The target is an AraC family transcriptional regulator from Prevotellaceae.

Target sequence: MEKDSNEKKAPAYLTKISSETFDKLKEQLLQLMVVEKKYRDRHFTAKKLAEALHTNTRYVSIVLNVRYHLNYSQFVNRLRIEEAMALLADKRYAGLRMDEISDMVGFANRQSFYRAFQLYTGVTPRQYQANYIQP

Starting nanobody, numbered sequentially along the chain: QVQLVESGGGLVQPGGSLRLSCAASGFTFRFSIMSWVRQAPGEGFEWVSSIGVGGNTHDGDSAKGRFTTSRDDAKNTLYLQMSNLQPEDTGVYYCATGGSFGIPDLFKSWGQGTQVTVSS

Here is the predicted structure of the unmutated complex.
């Protein structure tokens, strides 16, 4: 018989972070992921993000879950899909194949790209592109 | 220049309902993911919901089970149907676009907001 107890927990104290630390981590996370576009690197893991922020993956997870209610993969994929929508709408990239767009924004393969794109936008990448290119 | 104008806010009793509207212009509405964001007094922005190009919705914790987001592409209008409102839902409600939904810090275009007050 195991007991789910909260009364005896040093871990409970370790999960609390100050609002100052939280805000600093959030700002640094956005700098790396949004400004420097680290989401494009499919090998840039939550662990590498935590290392770059001089913290651990638990604090990264706390920032993403508390502020945005997302895990790392969901957060990264939303950034990737936002850029993919921009590329699909840009006539300069109209000649690119879908696997090339997928690679440019950091997906490991075309299937993962299509799934994430449909999940977030409600349409396929090809349907989205056709709506923009059609006069 | 993107313009977003929210309306439909007001004073309502706990348990009540409101329907918010957001009239959009200056961009191609039907190609855009649209979002609702709110700000309670003295707090930061909280993502409420988003609706994709295909009409699929994504709800934040505050919206789950109580709020319904919809769009009318012919009228360039975003809607938020709120039900079972509680005092903690009090705040200014904004529509927003031009960023990664679920991440309010990144939205590029915001309306001026409409006040929702839930008070007995």
């Amino acid at each position: 018989m195991e007991k789910d107890s909260n009364e005896k927990k040093a871990p409970a104290y370790l999960t609390k972070i100050s609002s100052e630390t939280f805000d600093k981590l959030k700002e640094q996370l956005l700098q790396l992921m949004v400004v420097e576009k680290k989401y494009r690197d499919r090998h840039f893991t939550a662990k590498k993000l935590a290392e770059a922020l001089h913290t651990n993956t638990r604090y990264v997870s706390i920032v993403l879950n508390v502020r945005y209610h997302l895990n790392y993969s969901q957060f990264v994929n939303r950034l990737r899909i936002e850029e993919a929508m921009a590329l699909l709408a840009d006539k300069r990239y109209a000649g690119l194949r879908m696997d090339e767009i997928s690679d440019m924004v950091g997906f490991a393969n075309r299937q993962s790209f299509y799934r994430a794109f449909q999940l977030y936008t409600g349409v396929t990448p090809r349907q989205y592109q056709a709506n923009y290119i059609q006069p | 220049q993107v313009q977003l104008v929210e309306s439909g806010g007001g004073l309502v009793q706990p348990g009540g309902s409101l329907r918010l509207s957001c009239a959009a212009s200056g961009f191609t509405f039907r190609f855009s993911i649209m979002s609702w964001v709110r700000q309670a007094p003295g707090e930061g922005f909280e993502w409420v919901s988003s609706i994709g190009v295909g009409g699929n919705t994504h709800d934040g914790d505050s919206a789950k089970g109580r709020f319904t987001t919809s769009r009318d592409d012919a009228k360039n209008t975003l809607y938020l149907q709120m039900s079972n409102l509680q005092p903690e839902d009090t705040g200014v409600y904004y529509c927003a676009t031009g960023g990664s939904f679920g991440i309010p810090d990144l939205f590029k275009s915001w309306g001026q907001g409409t006040q929702v007050t839930v008070s007995s």

Nothing here is measured: all structures and outcomes are computed predictions.

## Trial 1: CDR1 and CDR2

The edits are F31->Y + N56->D. Binder F31 lies against target N131 and Y132, with a backbone hydrogen bond to Y128, while binder N56 hydrogen-bonds to the target backbone at L119 and G122.

With these edits, the modelled complex seems far more loosely bound. No reliable pose emerges, so contacts cannot explain why. One possibility is that aspartate, lacking asparagine's amide, cannot donate hydrogen bonds to backbone carbonyls. The starting design remains the incumbent, the best so far.

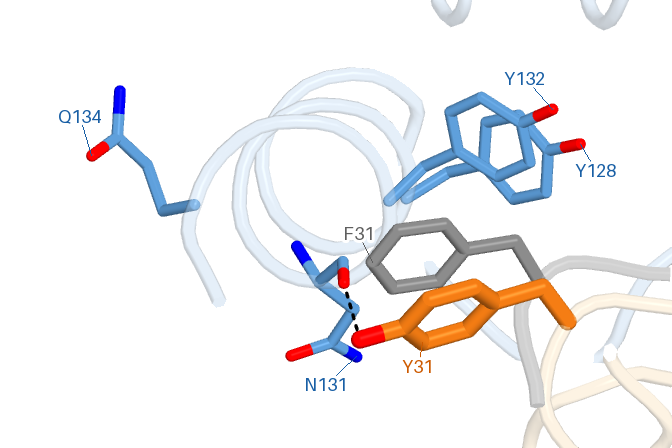
F31->Y near target Y128, N131 and Y132, with the old side chain gray, the new one orange and target residues blue. Only one of the repeated predictions is pictured each time, with dashes for its possible hydrogen bonds; a bond that most other predictions lack is treated as absent in the text.

## Trial 2: Positions 58, 102 and 103

Next comes H58->Y + G102->F + I103->V. In CDR2, H58 hydrogen-bonds to the backbone of target L119 and Y120. In CDR3, G102 grazes target Y68 and R78, and I103 rests on target Y68 and F75.

In silico, affinity declines sharply relative to the incumbent. The binder's placement is uncertain, though two larger side chains could plausibly crowd the interface.

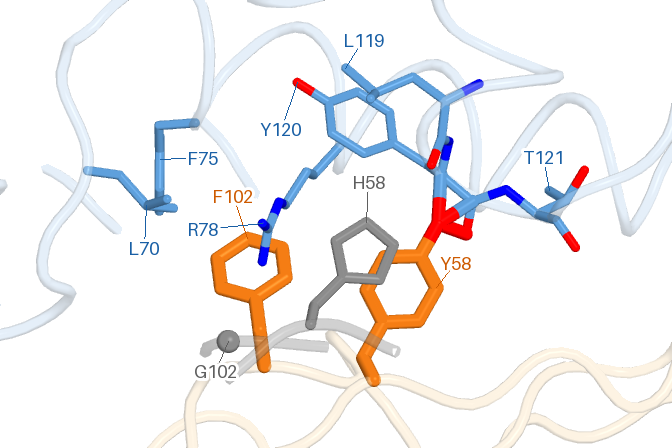
H58->Y + G102->F among target L70, F75, R78 and Y120.

## Trial 3: Hydrophobic residues in CDR3

The edits are S100->L + G102->F + I103->L. Binder S100 leans on target R78, G102 sits lightly by target Y68 and R78, and I103 meets target Y68 and F75.

This binder is predicted to engage the target much less tightly than the incumbent does. All three new side chains find partners, with F102 reaching target Y68, L70, F75 and R78. However, binder F101 loses its backbone hydrogen bond to target R78, and binder P104 leaves target Y68. The extra bulk may displace the loop.

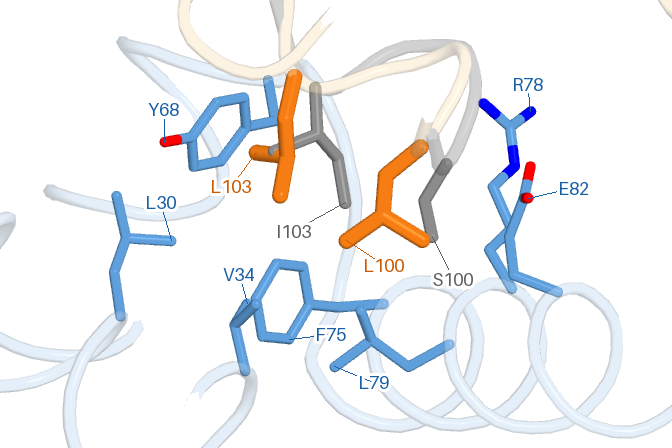
S100->L + I103->L with target L30, V34, Y68, L79 and E82.

## Trial 4: The CDR3 proline

P104->L replaces a proline that sits against target Y68.

With leucine in place, predicted binding falls. L104 only brushes target R67 and Y68. Proline restricts its own backbone, so it probably helps shape the loop as well as supplying a contact.

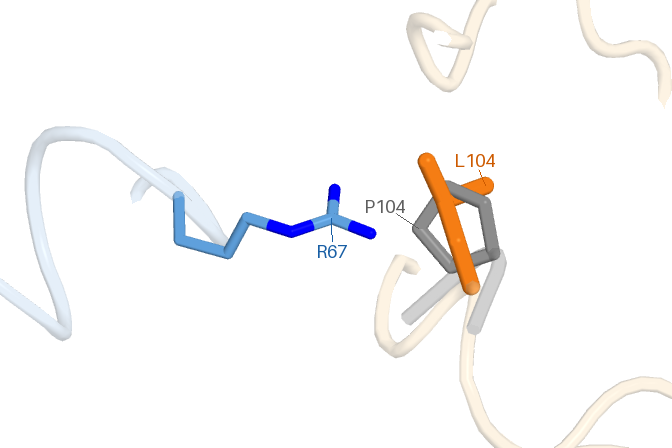
P104->L near target R67, with the old binder laid onto the new pose.

## Trial 5: Longer side chains

The edits are N56->Q + S100->L + D105->E. Binder N56 bonds to the backbone of target L119 and G122, and S100 touches target R78. In CDR3, D105 contacts target L30, hydrogen-bonds to Y68 and forms a salt bridge with R67.

With these in place, computed binding is weaker than for the incumbent. E105 adds a salt bridge to target K26, and L100 reaches target L79 and E82, but Q56 loses both hydrogen bonds and binder P104 slips off target Y68. The losses seem to outweigh the gains.

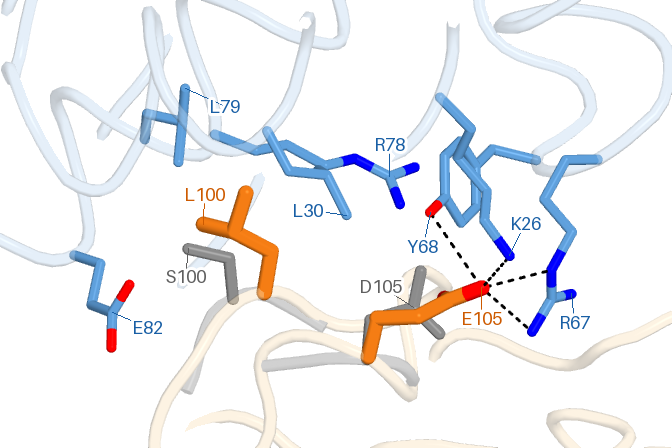
S100->L + D105->E with target K26, R67, Y68, R78 and E82.

## Trial 6: Positions 101 and 105

Here the pair is F101->L + D105->E. CDR3's F101 lies against target R78 and Y120, with a backbone hydrogen bond to R78. Binder D105 meets target L30, R67 and Y68.

The variant's predicted grip is tighter than before, and it becomes the incumbent. L101 keeps its partners and adds a backbone hydrogen bond to target Y120, while E105 bridges to target K26 and R67. Glutamate's longer reach may help, but neither edit is tested alone. Notice that D105->E also belongs to the previous, rejected set: a combined result says little about one member.

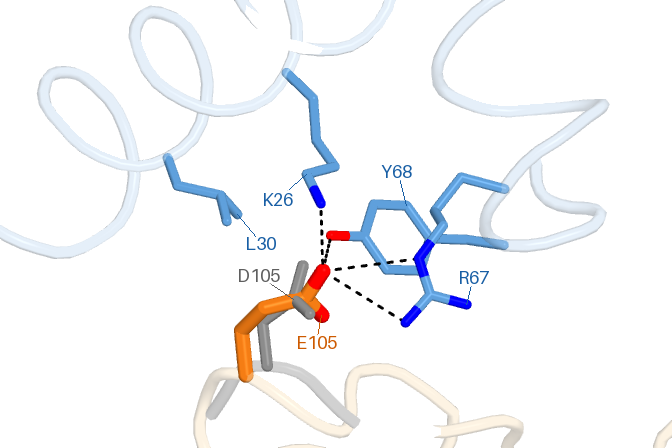
D105->E beside target K26, L30, R67 and Y68.

## Trial 7: Positions 58, 103 and 105

The edits are H58->I + I103->V + E105->Y. Binder H58 bonds to the backbone of target L119 and Y120, I103 touches target Y68 and F75, and E105 pairs with target K26 and R67.

With this set, the modelled complex seems much more loosely bound and has no dependable pose. Chemistry suggests a cause: the edits remove a hydrogen-bonding side chain, some hydrophobic surface and a complementary charge.

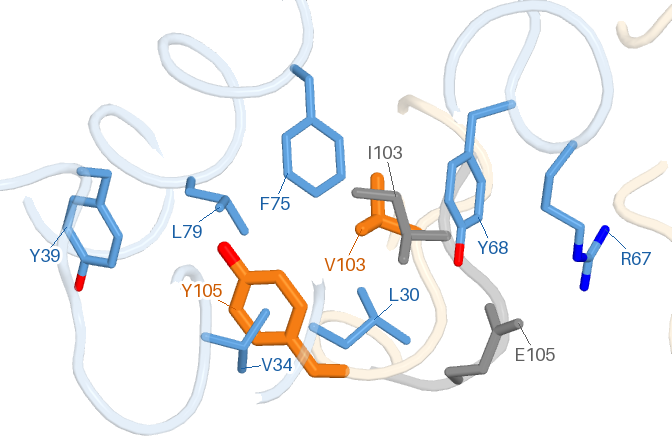
I103->V + E105->Y near target R67, Y68 and F75, laid onto the earlier design's pose.

## Trial 8: Position 99

G99->E alters a CDR3 glycine that lies just within reach of target E82 and Y120.

In silico, affinity declines relative to the incumbent. E99 presses against target E82, and repulsion between the two acids probably costs more than binder S100 gains from a new hydrogen bond to that same residue.

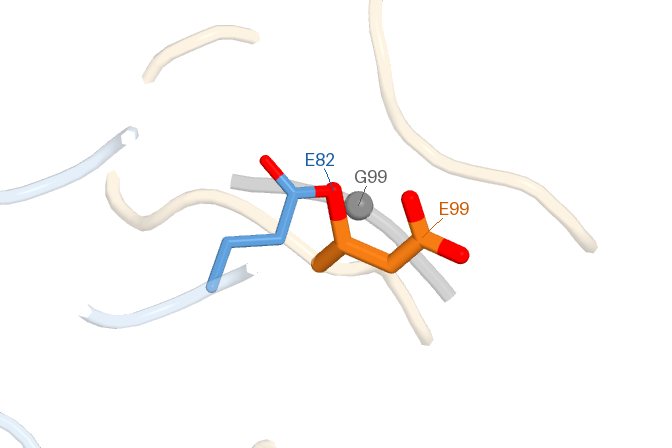
G99->E beside target E82.

## Trial 9: Position 54

G54->N changes a CDR2 glycine whose backbone hydrogen-bonds to that of target T121.

The binder bearing it is expected to engage the target far less tightly than the incumbent does. N54 touches target G122, but the backbone bond is gone. Asparagine may be too large for the close approach that bond requires.

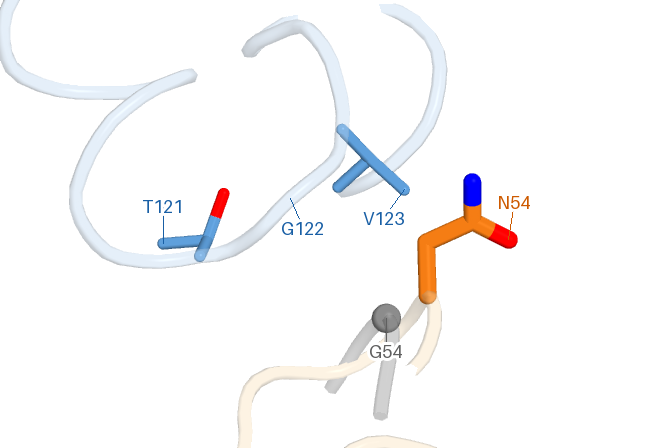
G54->N beside target T121, G122 and V123.

## Trial 10: Position 31

F31->L replaces the CDR1 residue that rests on target N131 and Y132 and makes a backbone hydrogen bond to Y128.

With leucine in place, predicted binding rises, and the edit joins the incumbent. L31 preserves these contacts, and binder R30 gains a hydrogen bond to target N131. The smaller side chain may let its neighbor settle closer.

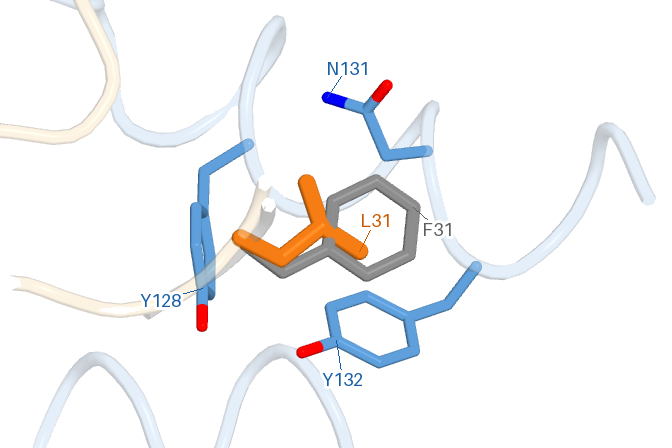
F31->L with target Y128, N131 and Y132.

## Trial 11: Polar side chains

The edits are G54->S + S100->T + L101->E. Binder G54 pairs with the backbone of target T121, S100 now only skims target R78, L79 and E82, and L101 contacts target R78, including through a backbone hydrogen bond.

With these in place, modelled binding is stronger than for the incumbent, so all three carry forward. E101 adds a salt bridge to target R78. T100 hydrogen-bonds to that arginine's backbone and touches target I81 and E82. S54, unlike asparagine, retains the bond to target T121. Together these gains plausibly offset the hydrogen bond that binder N56 and H58 each lose, though no edit can be credited separately.

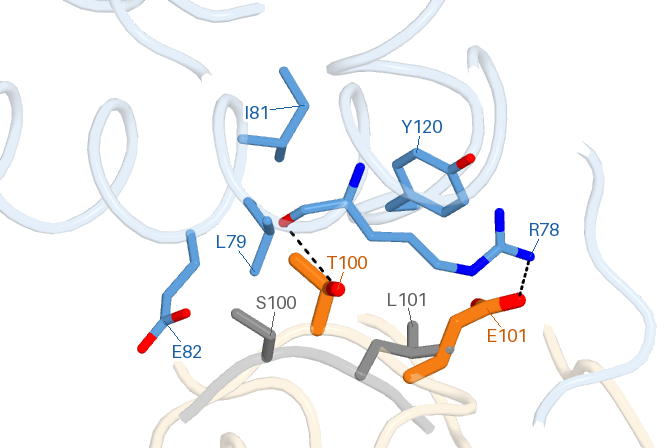
S100->T + L101->E among target R78, I81, E82 and Y120.

## Trial 12: Similar side chains in CDR3

Next is I103->L + E105->D + K108->R. Binder I103 now nestles among target Y68, L70, F75 and R78, E105 meets target L30, R67 and Y68, and K108 forms a salt bridge with target E82.

The computed grip is far looser than before. R108 has no stable partner, L103 loses target R78, and D105 loses target L30 despite bridging to K26 and R67. Binder framework residue F45 also loses its backbone bond to target R67. Shape and length appear to matter even when charge is preserved.

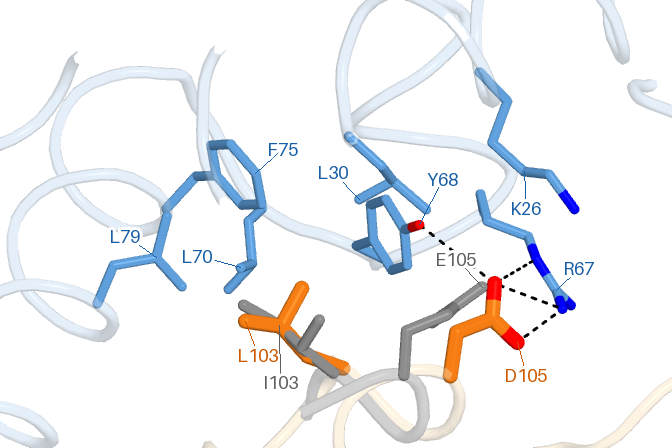
I103->L + E105->D with target K26, L30, R67, Y68 and F75.

## Trial 13: Positions 31, 56 and 100

The edits are L31->F + N56->Q + T100->L. Binder L31 contacts target Y128, N131 and Y132, while N56 and T100 bond to the target backbone at L119 and R78, respectively.

With these edits, the predicted complex seems far more loosely bound. All three positions lose their hydrogen bonds, as does binder R30. L100 keeps nearby contacts but has no hydroxyl to offer. The damage may be spread across all three loops.

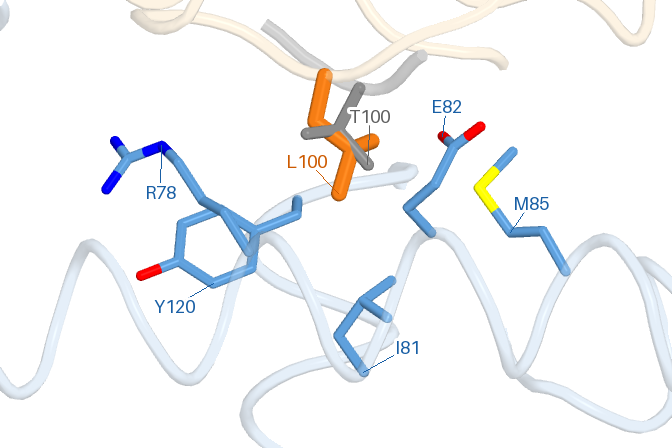
T100->L beside target R78, I81 and E82.

## Trial 14: Positions 31, 56 and 104

This set is L31->Y + N56->T + P104->L. Binder L31 lies on target N131 and Y132, N56 bonds to target L119, and P104 touches target Y68.

In silico, affinity declines steeply relative to the incumbent, leaving no trustworthy contacts to inspect. P104->L is unfavorable alone and probably contributes.

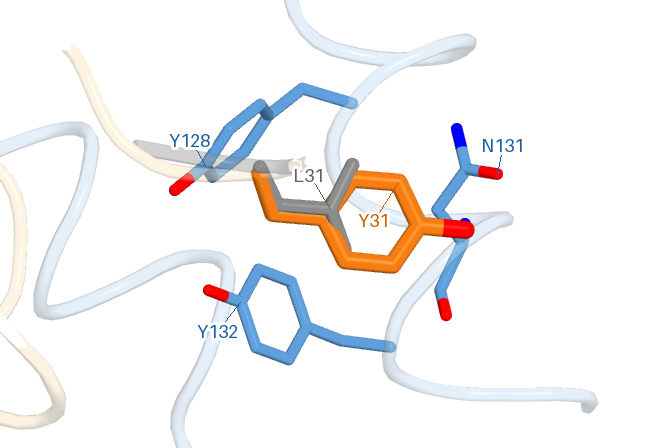
L31->Y near target Y128, N131 and Y132, laid onto the earlier design's pose.

## Trial 15: Positions 53, 54 and 98

The edits are V53->T + S54->K + G98->Y. CDR2's V53 and S54 both pair backbone to backbone with target T121, and V53 also touches target Y128. CDR3's G98 grazes target E82.

This binder is predicted to engage the target much less tightly than the incumbent does. Its pose is unresolved, so crowding by lysine and tyrosine is only a guess.

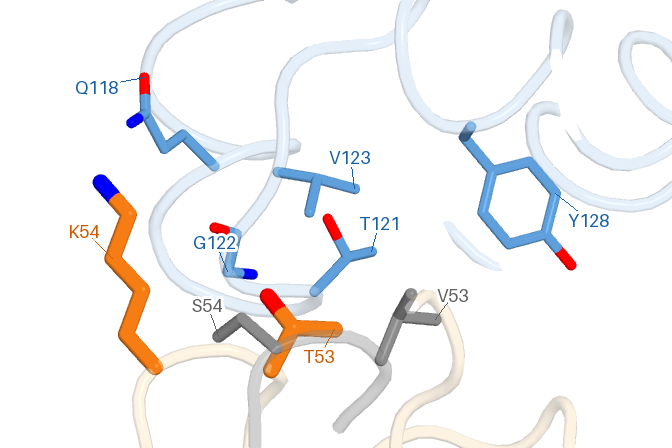
V53->T + S54->K near target T121, G122 and Y128.

## Trial 16: Positions 52, 101 and 105

The edits are G52->S + E101->Y + E105->R. CDR2's G52 skims target Y120 and T121, while binder E101 and E105 form salt bridges with target R78 and R67.

With these in place, predicted binding falls sharply. No pose is reliable enough to show why, but removing both acids and putting a positive charge near target R67 are likely causes.

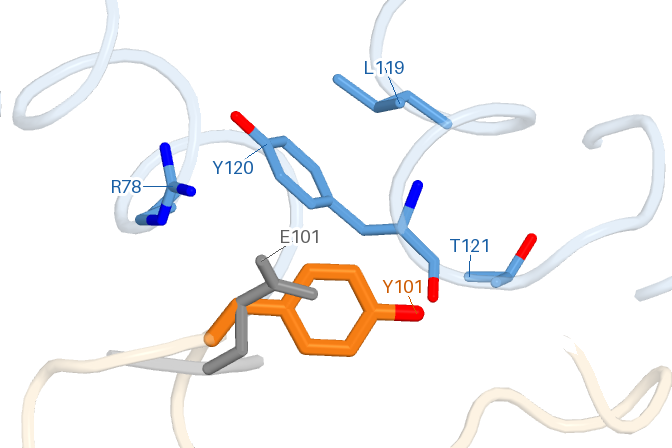
E101->Y near target R78 and Y120, laid onto the earlier design's pose.

## What the target wants

The best design is the incumbent from trial 11, predicted to bind far better than the start, with a confidently modelled interface. It carries F31->L + G54->S + S100->T + F101->E + D105->E.

Final sequence: QVQLVESGGGLVQPGGSLRLSCAASGFTFRLSIMSWVRQAPGEGFEWVSSIGVSGNTHDGDSAKGRFTTSRDDAKNTLYLQMSNLQPEDTGVYYCATGGTEGIPELFKSWGQGTQVTVSS

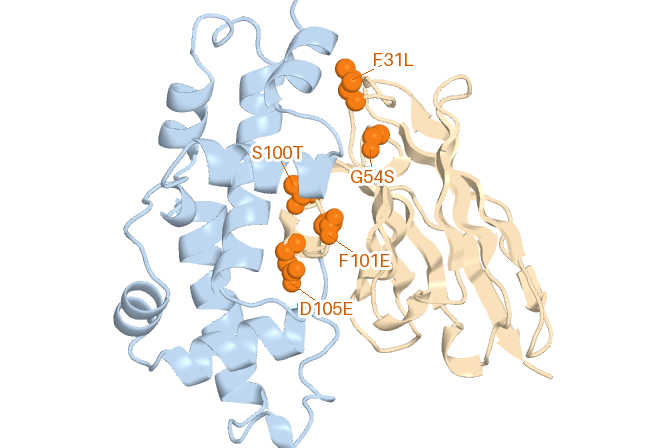
The final complex, with the target pale blue, the binder pale orange and side chains that differ from the start as orange spheres.

In CDR3, the predictions favor complementary charges: glutamates at 101 and 105 facing target R78 and R67, and lysine at 108 facing target E82. Between them, binder I103, P104 and L106 cover a largely hydrophobic target patch of V34, Y68, L70, F75 and L79. Threonine at 100 offers both packing and a hydroxyl for the target backbone.

In CDR2, they favor V53 and a small residue at 54, keeping the backbone paired with target T121, along with asparagine at 56 to bond to target L119 and histidine at 58 against target Y120. In CDR1, leucine at 31 suits target N131 and Y132 better than phenylalanine does.

Many of these preferences rest on grouped edits. The clearest things to avoid, each tested alone, are an acid at 99 beside target E82, asparagine at 54, and leucine in place of the proline at 104. More broadly, the predictions disfavor bulk that gains contacts at the expense of existing backbone hydrogen bonds.